# Worked mutations in a nanobody against a phage tail assembly chaperone

Target, a phage tail assembly chaperone from the *Pseudomonas syringae* group: MKTQKGHWYAHIQTARVVWIFTQADLPEFNENDIEVIDVTSLAPRPQVGWVVIDGVLEPPPDQSVVELAAVERVWRDGQLTATQWLTGRHRDEIDLGDVLTLTADQYVELLTFRKALRDWPQGAQFPYATHRPSPPDWMAAQAL

Binder, the starting nanobody: EVQLVESGGGLVQAGGSLRLSCVASGITIGNNSMAWYRQPPGNERDWVATISRDLLYYADSVKGRFTVSRDNAKNTLYLQMNSLEPEDTATYYCWDKEYDIWGQGTLVTVSS

Predicted structure:
């Protein structure tokens, strides 16, 4: 069977999704060798680890990935809150014409880190904590 | 410099075996989706096999005869070809889907 452009497929082993793929990943497959489900129209899109229950793809029965995602969102929000004062001080210093506490390079690094925090839930490695965005090295020295 | 370099091709009699290697440099192949393709003389490039993480997929024409594998310590993709047939004569190419790069190919000739 040939895969189609613009379609998404799930390879099923032992009633579990083991791979989500497109035509670029696999141009053809034999239906006698592997079980494949076209998941193009499904919302939300199934992920590796989802299970087939009564012919329907569902998230895995244990909710551990969902729980990890909730923990990671709380952590990310905490980091944004904890670093907000640094952006506020920098803006205040500019507006007042004061000597800037952060260098231009440090301020760009701060904004880059905060952007990575906002983007964390969309990342391919989310929600695994070992892949969290890392703060700039200088940020520890800025603790009050 | 980023490249894939295939080797291990050559002339072999029908029923014989060869192992092709695809050495990556400038990238780490890791768990990437990678594939072997082949181009028979005068024909278009055909899909042979794909590996993604530990999942393996083969074209019907090579199932049971060819095995794809990789060694991440050597940053190398392999294709073990057994029970070779004259129809397996082609230039074999390695492809890394994640970087969208191709090797230059290695020629395999299977004589009867």
């Amino acid at each position: 069977m040939k895969t189609q452009k613009g379609h998404w497929y799930a390879h099923i082993q032992t009633a579990r999704v083991v791979w989500i793929f497109t035509q670029a990943d696999l141009p053809e497959f034999n239906e006698n060798d592997i079980e494949v489900i076209d998941v193009t129209s499904l919302a939300p899109r199934p992920q590796v680890g989802w299970v087939v229950i009564d012919g329907v793809l569902e998230p895995p029965p244990d909710q551990s990935v969902v729980e990890l995602a909730a923990v990671e969102r709380v952590w990310r929000d905490g980091q944004l809150t904890a670093t907000q004062w640094l952006t506020g001080r920098h803006r205040d210093e500019i507006d007042l014409g004061d000597v800037l506490t952060l260098t231009a390079d440090q301020y760009v690094e701060l904004l880059t880190f905060r952007k990575a925090l906002r983007d964390w839930p969309q990342g391919a490695q989310f929600p695994y904590a070992t892949h969290r965005p890392s703060p700039p090295d200088w940020m520890a020295a800025q603790a009050l | 410099e980023v490249q894939l370099v295939e080797s291990g091709g050559g002339l072999v009699q029908a029923g014989g075996s060869l192992r092709l290697s695809c050495v990556a440099s400038g990238i780490t192949i890791g768990n990437n989706s990678m594939a072997w393709y082949r181009q028979p003389p005068g024909n278009e490039r055909d899909w042979v096999a794909t590996i993604s993480r530990d999942l393996l997929y083969y074209a019907d024409s090579v199932k049971g005869r060819f095995t794809v594998s990789r060694d991440n310590a050597k940053n190398t993709l392999y294709l073990q070809m057994n029970s070779l047939e004259p129809e397996d004569t082609a230039t074999y190419y390695c492809w890394d889907k994640e970087y969208d790069i191709w090797g230059q190919g290695t020629l395999v000739t299977v004589s009867s």

Residues are numbered sequentially along each chain as shown, so binder numbers may differ from standard antibody schemes. Every structure here is predicted, and every verdict on binding is read from those modelled interfaces; nothing is measured, and whether any design really binds is unknown.

The site on the target combines strand residues, His11, Gln13, Val18 and Trp19, with loop residues running from Thr22 to Ile34. It offers an exposed aromatic ring, a greasy patch around Leu26 and Pro27, and acidic side chains at Asp25, Glu28 and Asp33.

In the starting model, the binder's second CDR loop does much of the work. Its Tyr57 hydrogen-bonds to target His11 and lies against His11, Trp19, Leu26 and Ile34. Ser52 hydrogen-bonds to Trp19, Arg53 hydrogen-bonds to the backbone of Val18, and Leu55 covers Val18 and Trp19. In the framework, Trp47 rests on Leu26, Pro27 and Glu28, Asp60 hydrogen-bonds to Asn30, and Lys63 forms a salt bridge with Asp33. In the third CDR loop, Lys97 forms another with Asp25.

Each mutant below is compared with the working design, the best predicted binder so far.

## 1. p.Tyr57Phe + p.Lys97Gln

What would you expect if p.Tyr57Phe + p.Lys97Gln were applied to the binder and then tested against the target?

Expect much weaker binding, by prediction; the working design stays as it is. Tyr57 bonds to His11 and Lys97 pairs with Asp25, but the mutant yields no dependable placement, so its new contacts cannot be read. Phe keeps the ring without the hydroxyl, and Gln is uncharged, so both polar links are probably compromised. The pair does not show which loss matters more.

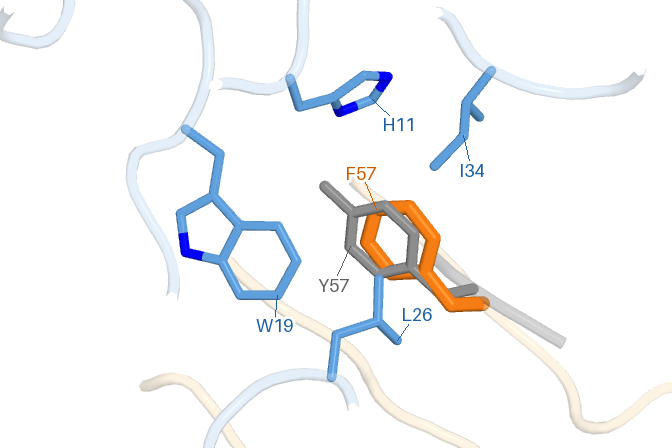
Close-up of p.Tyr57Phe, with the old side chain in gray, the new one in orange and the target's His11, Trp19, Leu26 and Ile34 in blue. In every panel, a dashed line is a polar contact in that particular model; a bond that most other predictions lack is treated as absent in the text.

## 2. p.Ser33Tyr + p.Tyr57Gln

Does p.Ser33Tyr + p.Tyr57Gln impair binding of this binder to the target?

Yes, predicted binding is severely impaired, and the mutant is set aside. Ser33, in the first CDR loop, only grazes Trp19 and Asp25, whereas Tyr57 is central to the interface. The model again finds no trustworthy pose. Gln is polar but has no aromatic ring, so it is likely a poor substitute among Trp19, Leu26 and Ile34. The share owed to Tyr33 remains unknown.

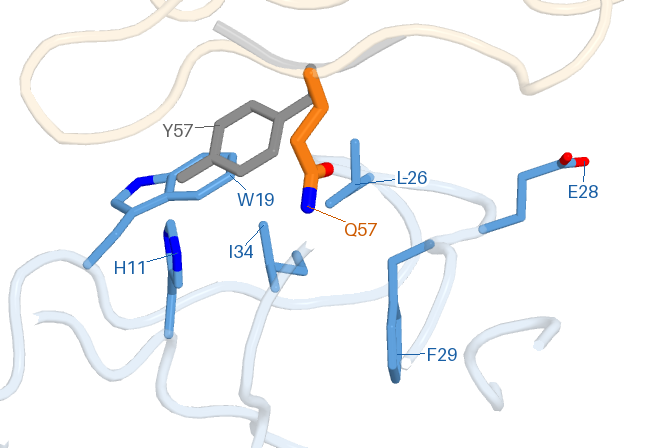
Close-up of p.Tyr57Gln, the variant laid onto the earlier design's pose, with target residues His11, Trp19, Leu26, Glu28, Phe29 and Ile34.

## 3. p.Asn32Arg + p.Ser52Tyr

How would p.Asn32Arg + p.Ser52Tyr change the interaction with the target?

It would strengthen it, according to the model, and this double mutant becomes the working design. Position 32 has no lasting target contact before or after. At position 52, Ser gives up its hydrogen bond to Trp19, while Tyr lies against the same residue. Arg53 also loses its bond to the backbone of Val18. A plausible reason for the gain is that a broad aromatic side chain covers Trp19 better than a small Ser, though the mutations are not tested apart.

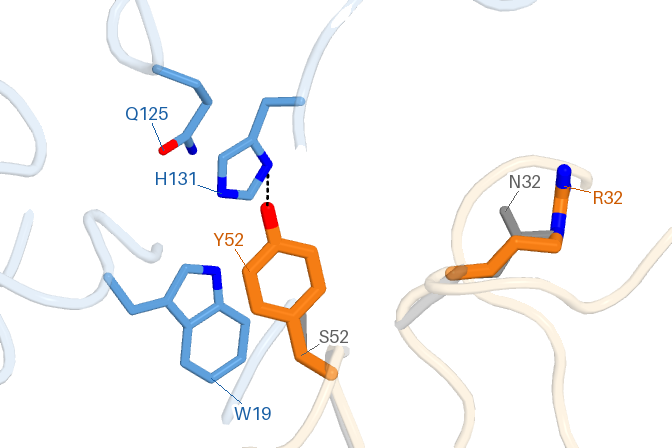
Close-up of p.Asn32Arg + p.Ser52Tyr, the old binder laid onto the new pose, with target residues Trp19, Gln125 and His131.

## 4. p.Ser33Val + p.Arg53Tyr

Relative to the working design, is the p.Ser33Val + p.Arg53Tyr variant a tighter or a looser binder of the target?

Tighter, by prediction, so both mutations are carried forward. Val33 now sits firmly on Trp19, which Ser33 only brushed. Arg53 had been skimming Val18; Tyr53 instead meets His131. Elsewhere, Lys97 gains contact with Ala24, while binder Asp71 comes up against target Asp137, an awkward meeting of like charges. Nonpolar Val probably suits the Trp19 surface better than Ser, but the pair shares the credit.

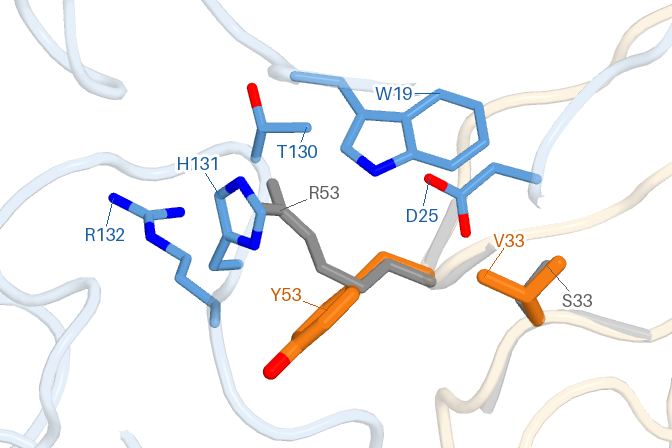
Close-up of p.Ser33Val + p.Arg53Tyr, the old binder laid onto the new pose, with target residues Trp19, Asp25, Thr130, His131 and Arg132.

## 5. p.Val33Ile + p.Tyr52Gly

What would you expect if p.Val33Ile + p.Tyr52Gly were applied to the binder and then tested against the target?

Expect far weaker binding in the model; neither mutation is kept. Ile33 still touches Trp19, as Val33 does. Tyr52 contacts Trp19 and His131, but Gly52 holds nothing steadily. The pose moves: Tyr53 gains Arg132, and Thr50 loses Leu26. Gly has no side chain with which to cover Trp19, which likely contributes, although Ile33 cannot be cleared of blame.

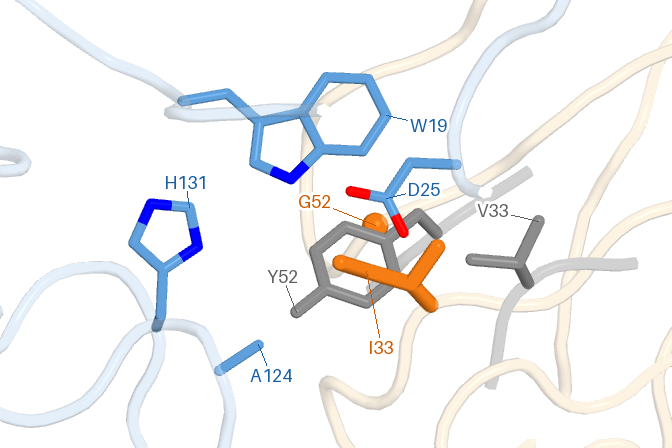
Close-up of p.Val33Ile + p.Tyr52Gly, with target residues Trp19, Asp25, Ala124 and His131.

## 6. p.Tyr52Thr + p.Asp54Glu

Does p.Tyr52Thr + p.Asp54Glu impair binding of this binder to the target?

Yes, the prediction is of strongly impaired binding, and the working design is unchanged. Thr52 keeps Trp19 but loses His131. Asp54 has only a glancing contact with Ser134, and Glu54 has none that lasts. The binder also shifts, costing Thr50 its hold on Leu26, Tyr53 its contact with His131 and Leu55 its contact with Trp19. Thr is smaller than Tyr and lacks its ring, a likely handicap here, but the two mutations remain entangled.

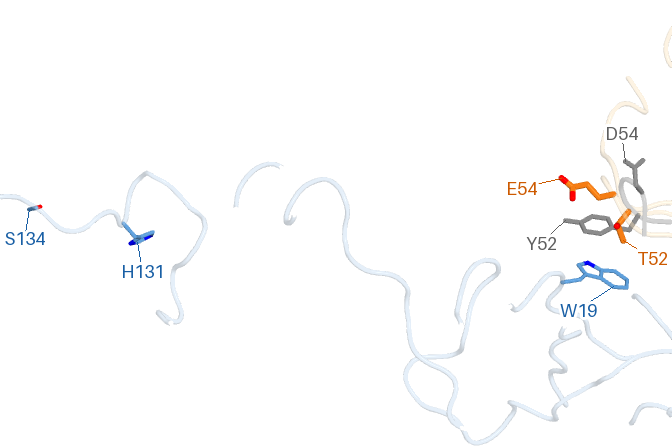
Close-up of p.Tyr52Thr + p.Asp54Glu, with target residues Trp19, His131 and Ser134.

## 7. p.Thr50Ile

How would p.Thr50Ile change the interaction with the target?

It would weaken it greatly, the model suggests, so Thr50 stays. In the working design this second-loop residue touches Leu26. With Ile the binder has no reliably predicted position, leaving no new contacts to compare. Greasy Ile might seem a natural partner for Leu26, but it is bulkier than Thr, and the spot may have little room for it.

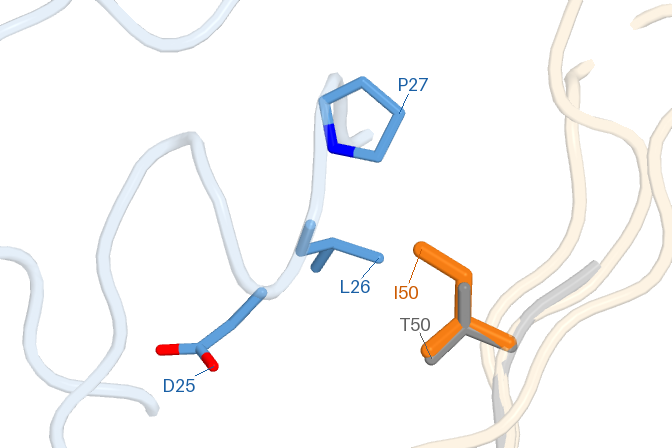
Close-up of p.Thr50Ile, the variant laid onto the earlier design's pose, with target residues Asp25, Leu26 and Pro27.

## 8. p.Tyr57Ile

Relative to the working design, is the p.Tyr57Ile variant a tighter or a looser binder of the target?

Much looser, by prediction, and it is not adopted. Ile57 retains Leu26 and Ile34 but loses the hydrogen bond to His11 and the contact with Trp19. Leu55 picks up His11, yet Val33 leaves Trp19, and Tyr52 and Tyr53 both leave His131. As a lone mutation, this one is informative: a greasy side chain alone does not appear to replace Tyr, which offers both a ring and a polar group.

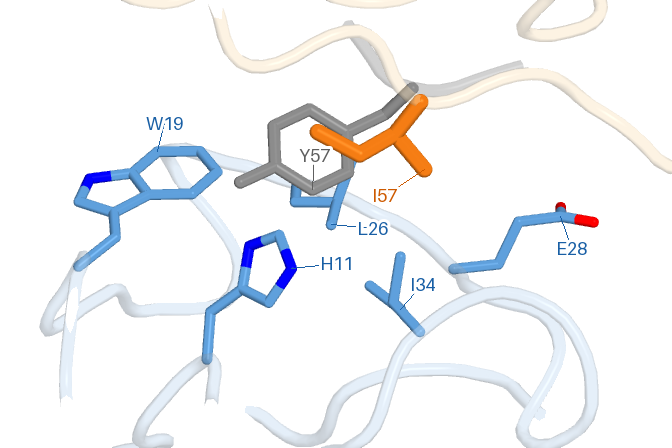
Close-up of p.Tyr57Ile, with target residues His11, Trp19, Leu26, Glu28 and Ile34.

## 9. p.Tyr52Asn + p.Tyr53Glu

What would you expect if p.Tyr52Asn + p.Tyr53Glu were applied to the binder and then tested against the target?

Expect roughly unchanged binding, as modelled; the working design is retained. Asn52 stays on Trp19 without reaching His131, and Glu53 finds no lasting partner. Thr50 loses Leu26, Leu55 loses Trp19, and Asp60 nears the like-charged Glu28. In partial compensation, perhaps, Asp71 is no longer crowded by Asp137. The contacts do not fully explain why so many losses cost so little.

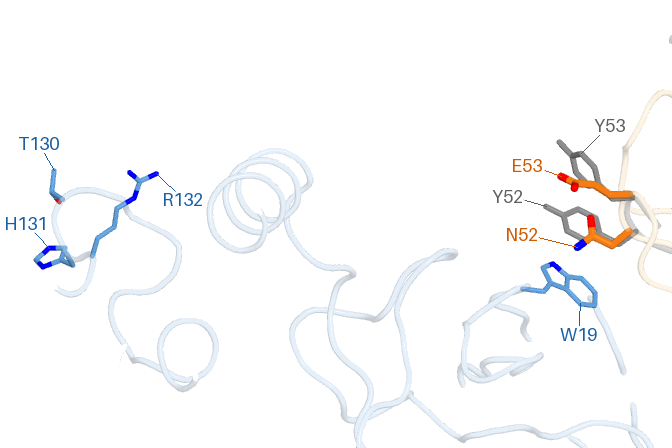
Close-up of p.Tyr52Asn + p.Tyr53Glu, with target residues Trp19, Thr130, His131 and Arg132.

## 10. p.Leu55Gln + p.Tyr57Asn

Does p.Leu55Gln + p.Tyr57Asn impair binding of this binder to the target?

Yes, predicted binding suffers badly, and both residues revert. Leu55 covers Val18, Trp19 and Thr130, beside the contacts of Tyr57. No credible pose emerges for the mutant. Both replacements are polar and neither is aromatic, so the nonpolar and ring contacts are probably poorly replaced. The model cannot divide the damage between them.

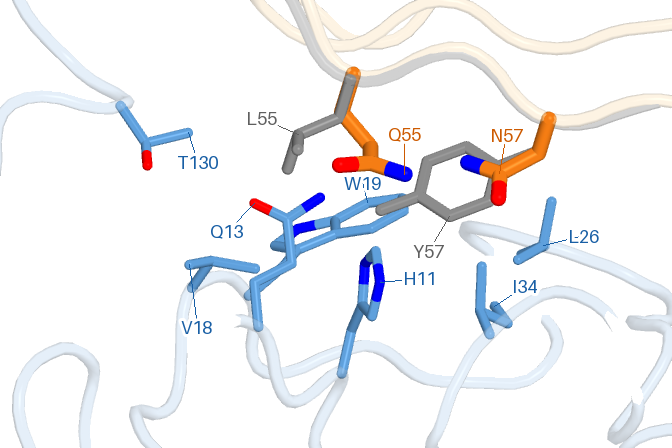
Close-up of p.Leu55Gln + p.Tyr57Asn, the variant laid onto the earlier design's pose, with target residues His11, Gln13, Val18, Trp19, Leu26, Ile34 and Thr130.

## 11. p.Tyr53Asn + p.Leu55Ile

How would p.Tyr53Asn + p.Leu55Ile change the interaction with the target?

It would weaken it, by prediction, and the working design stands. Asn53 loses His131. Ile55 keeps Val18 but not Trp19 or Thr130, even though it is as greasy as Leu; the differently branched shape may fit less well. Thr50 also drops Leu26, and Tyr52 drops His131. Which mutation starts these changes is unclear.

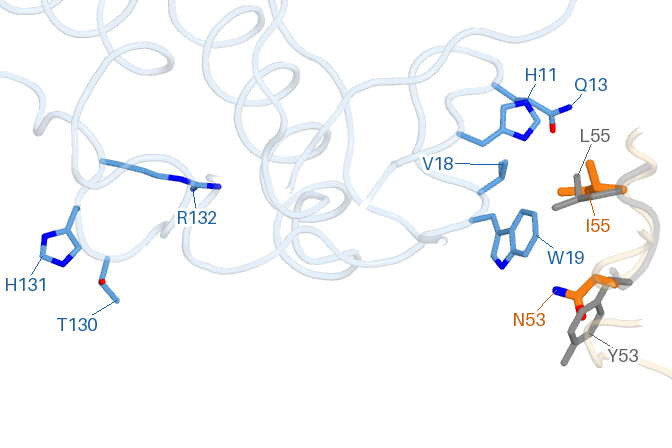
Close-up of p.Tyr53Asn + p.Leu55Ile, with target residues His11, Gln13, Val18, Trp19, Thr130, His131 and Arg132.

## 12. p.Asn31Gln + p.Lys97His

Relative to the working design, is the p.Asn31Gln + p.Lys97His variant a tighter or a looser binder of the target?

Far looser, the model predicts, so neither mutation enters the working design. Gln31, in the first loop, gains a hydrogen bond to Ser134, which Asn31 scarcely reached. His97 keeps Ala24 but exchanges the salt bridge with Asp25 for a hydrogen bond. His is mostly uncharged at neutral pH, so a weaker attraction to Asp25 is a likely factor, though the paired mutation leaves doubt.

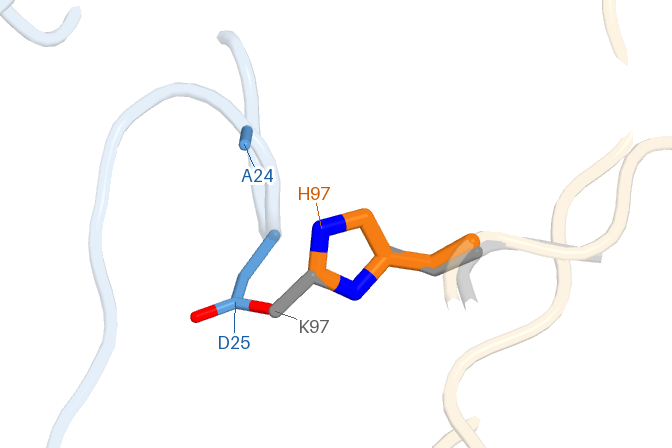
Close-up of p.Lys97His, the old binder laid onto the new pose, with target residues Ala24 and Asp25.

## 13. p.Lys97Arg

What would you expect if p.Lys97Arg were applied to the binder and then tested against the target?

Expect stronger binding, by prediction; Arg97 joins the working design. It preserves the salt bridge with Asp25 and the contact with Ala24, and adds a hydrogen bond to the backbone of Ala24. Arg keeps the positive charge and can form several hydrogen bonds, which probably accounts for the gain. Here the mutation stands alone, so the predicted benefit is its own.

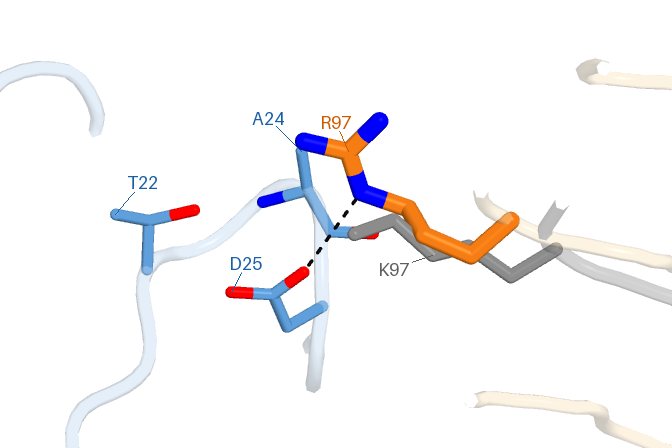
Close-up of p.Lys97Arg, with target residues Thr22, Ala24 and Asp25.

## 14. p.Tyr53Arg

Does p.Tyr53Arg impair binding of this binder to the target?

Yes, binding is predicted to be impaired, and Tyr53 remains. In the current model, neither Tyr53 nor Arg53 holds a steady target contact, so the residue's own contacts do not explain the result. Changes appear elsewhere: Thr50 loses Leu26, Arg97 loses its bond to the backbone of Ala24, and Asp60 moves close to like-charged Glu28.

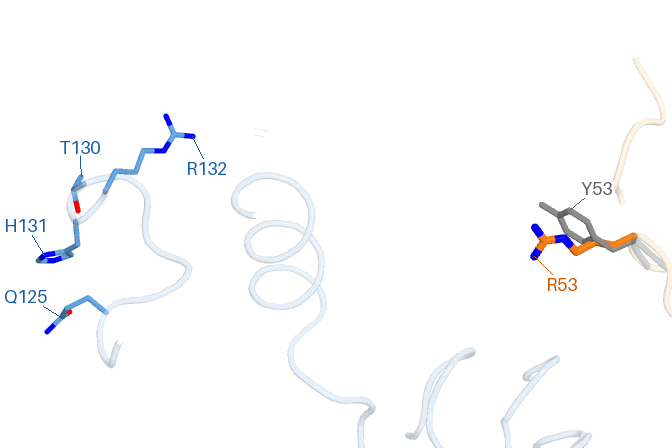
Close-up of p.Tyr53Arg, with target residues Gln125, Thr130, His131 and Arg132.

## 15. p.Thr50Phe

How would p.Thr50Phe change the interaction with the target?

It would weaken it substantially, in the model's estimate, and Thr50 is kept. Phe50 touches both Leu26 and Pro27, more than Thr50 manages. Yet the pose shifts, and neighboring Trp47 leaves those two residues for Phe29 and Asn30, gaining a hydrogen bond to Glu28. The large ring probably competes with Trp47 for space, so extra contact does not bring a predicted gain.

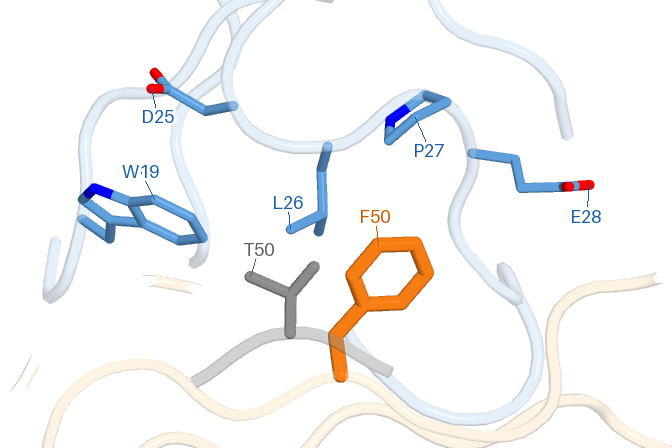
Close-up of p.Thr50Phe, with target residues Trp19, Asp25, Leu26, Pro27 and Glu28.

## The resulting design

The best predicted binder is the working design formed at p.Lys97Arg. It differs from the start by p.Asn32Arg + p.Ser33Val + p.Ser52Tyr + p.Arg53Tyr + p.Lys97Arg, and its predicted binding is far stronger.

Final binder sequence: EVQLVESGGGLVQAGGSLRLSCVASGITIGNRVMAWYRQPPGNERDWVATIYYDLLYYADSVKGRFTVSRDNAKNTLYLQMNSLEPEDTATYYCWDREYDIWGQGTLVTVSS

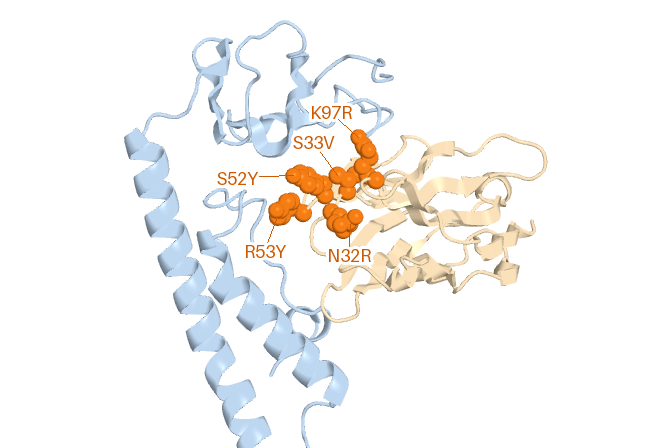
The whole final complex, with the target in pale blue, the binder in pale orange and the side chains that differ from the start as orange spheres.

## What this target wants from a binder

The predictions most clearly favor Tyr at binder position 57, where it meets His11, Trp19, Leu26 and Ile34. Every replacement tried there fares far worse, and Ile does so alone. The position seems to need a ring and a polar group together.

Position 97 faces Asp25 and favors a positive charge. Arg improves on Lys by itself, while Gln and His appear only in much weaker pairs. Position 50, beside Leu26, favors modest Thr: both bulkier replacements, Ile and Phe, fail alone, so filling that space looks unwise.

Around Trp19, the evidence is softer. Val33 and Tyr52 each arrive in an improved pair. Gly or Thr at 52 accompanies a large loss, but Asn is tolerated alongside Glu53, so Tyr52 is favored rather than shown to be essential. Leu55 also suits this surface, although its replacements are tested only in pairs. Tyr53 is preferable to Arg in the final setting, for reasons the contacts leave open.

Trp47 on the Leu26 and Pro27 patch, Asp60 with Asn30, and Lys63 with Asp33 persist in the final model but are never mutated, so keeping them is a cautious choice. Above all, the predictions favor matching charge and shape over simply adding contacts: a new hydrogen bond at Gln31 and a wider reach at Phe50 both accompany much weaker predicted binding.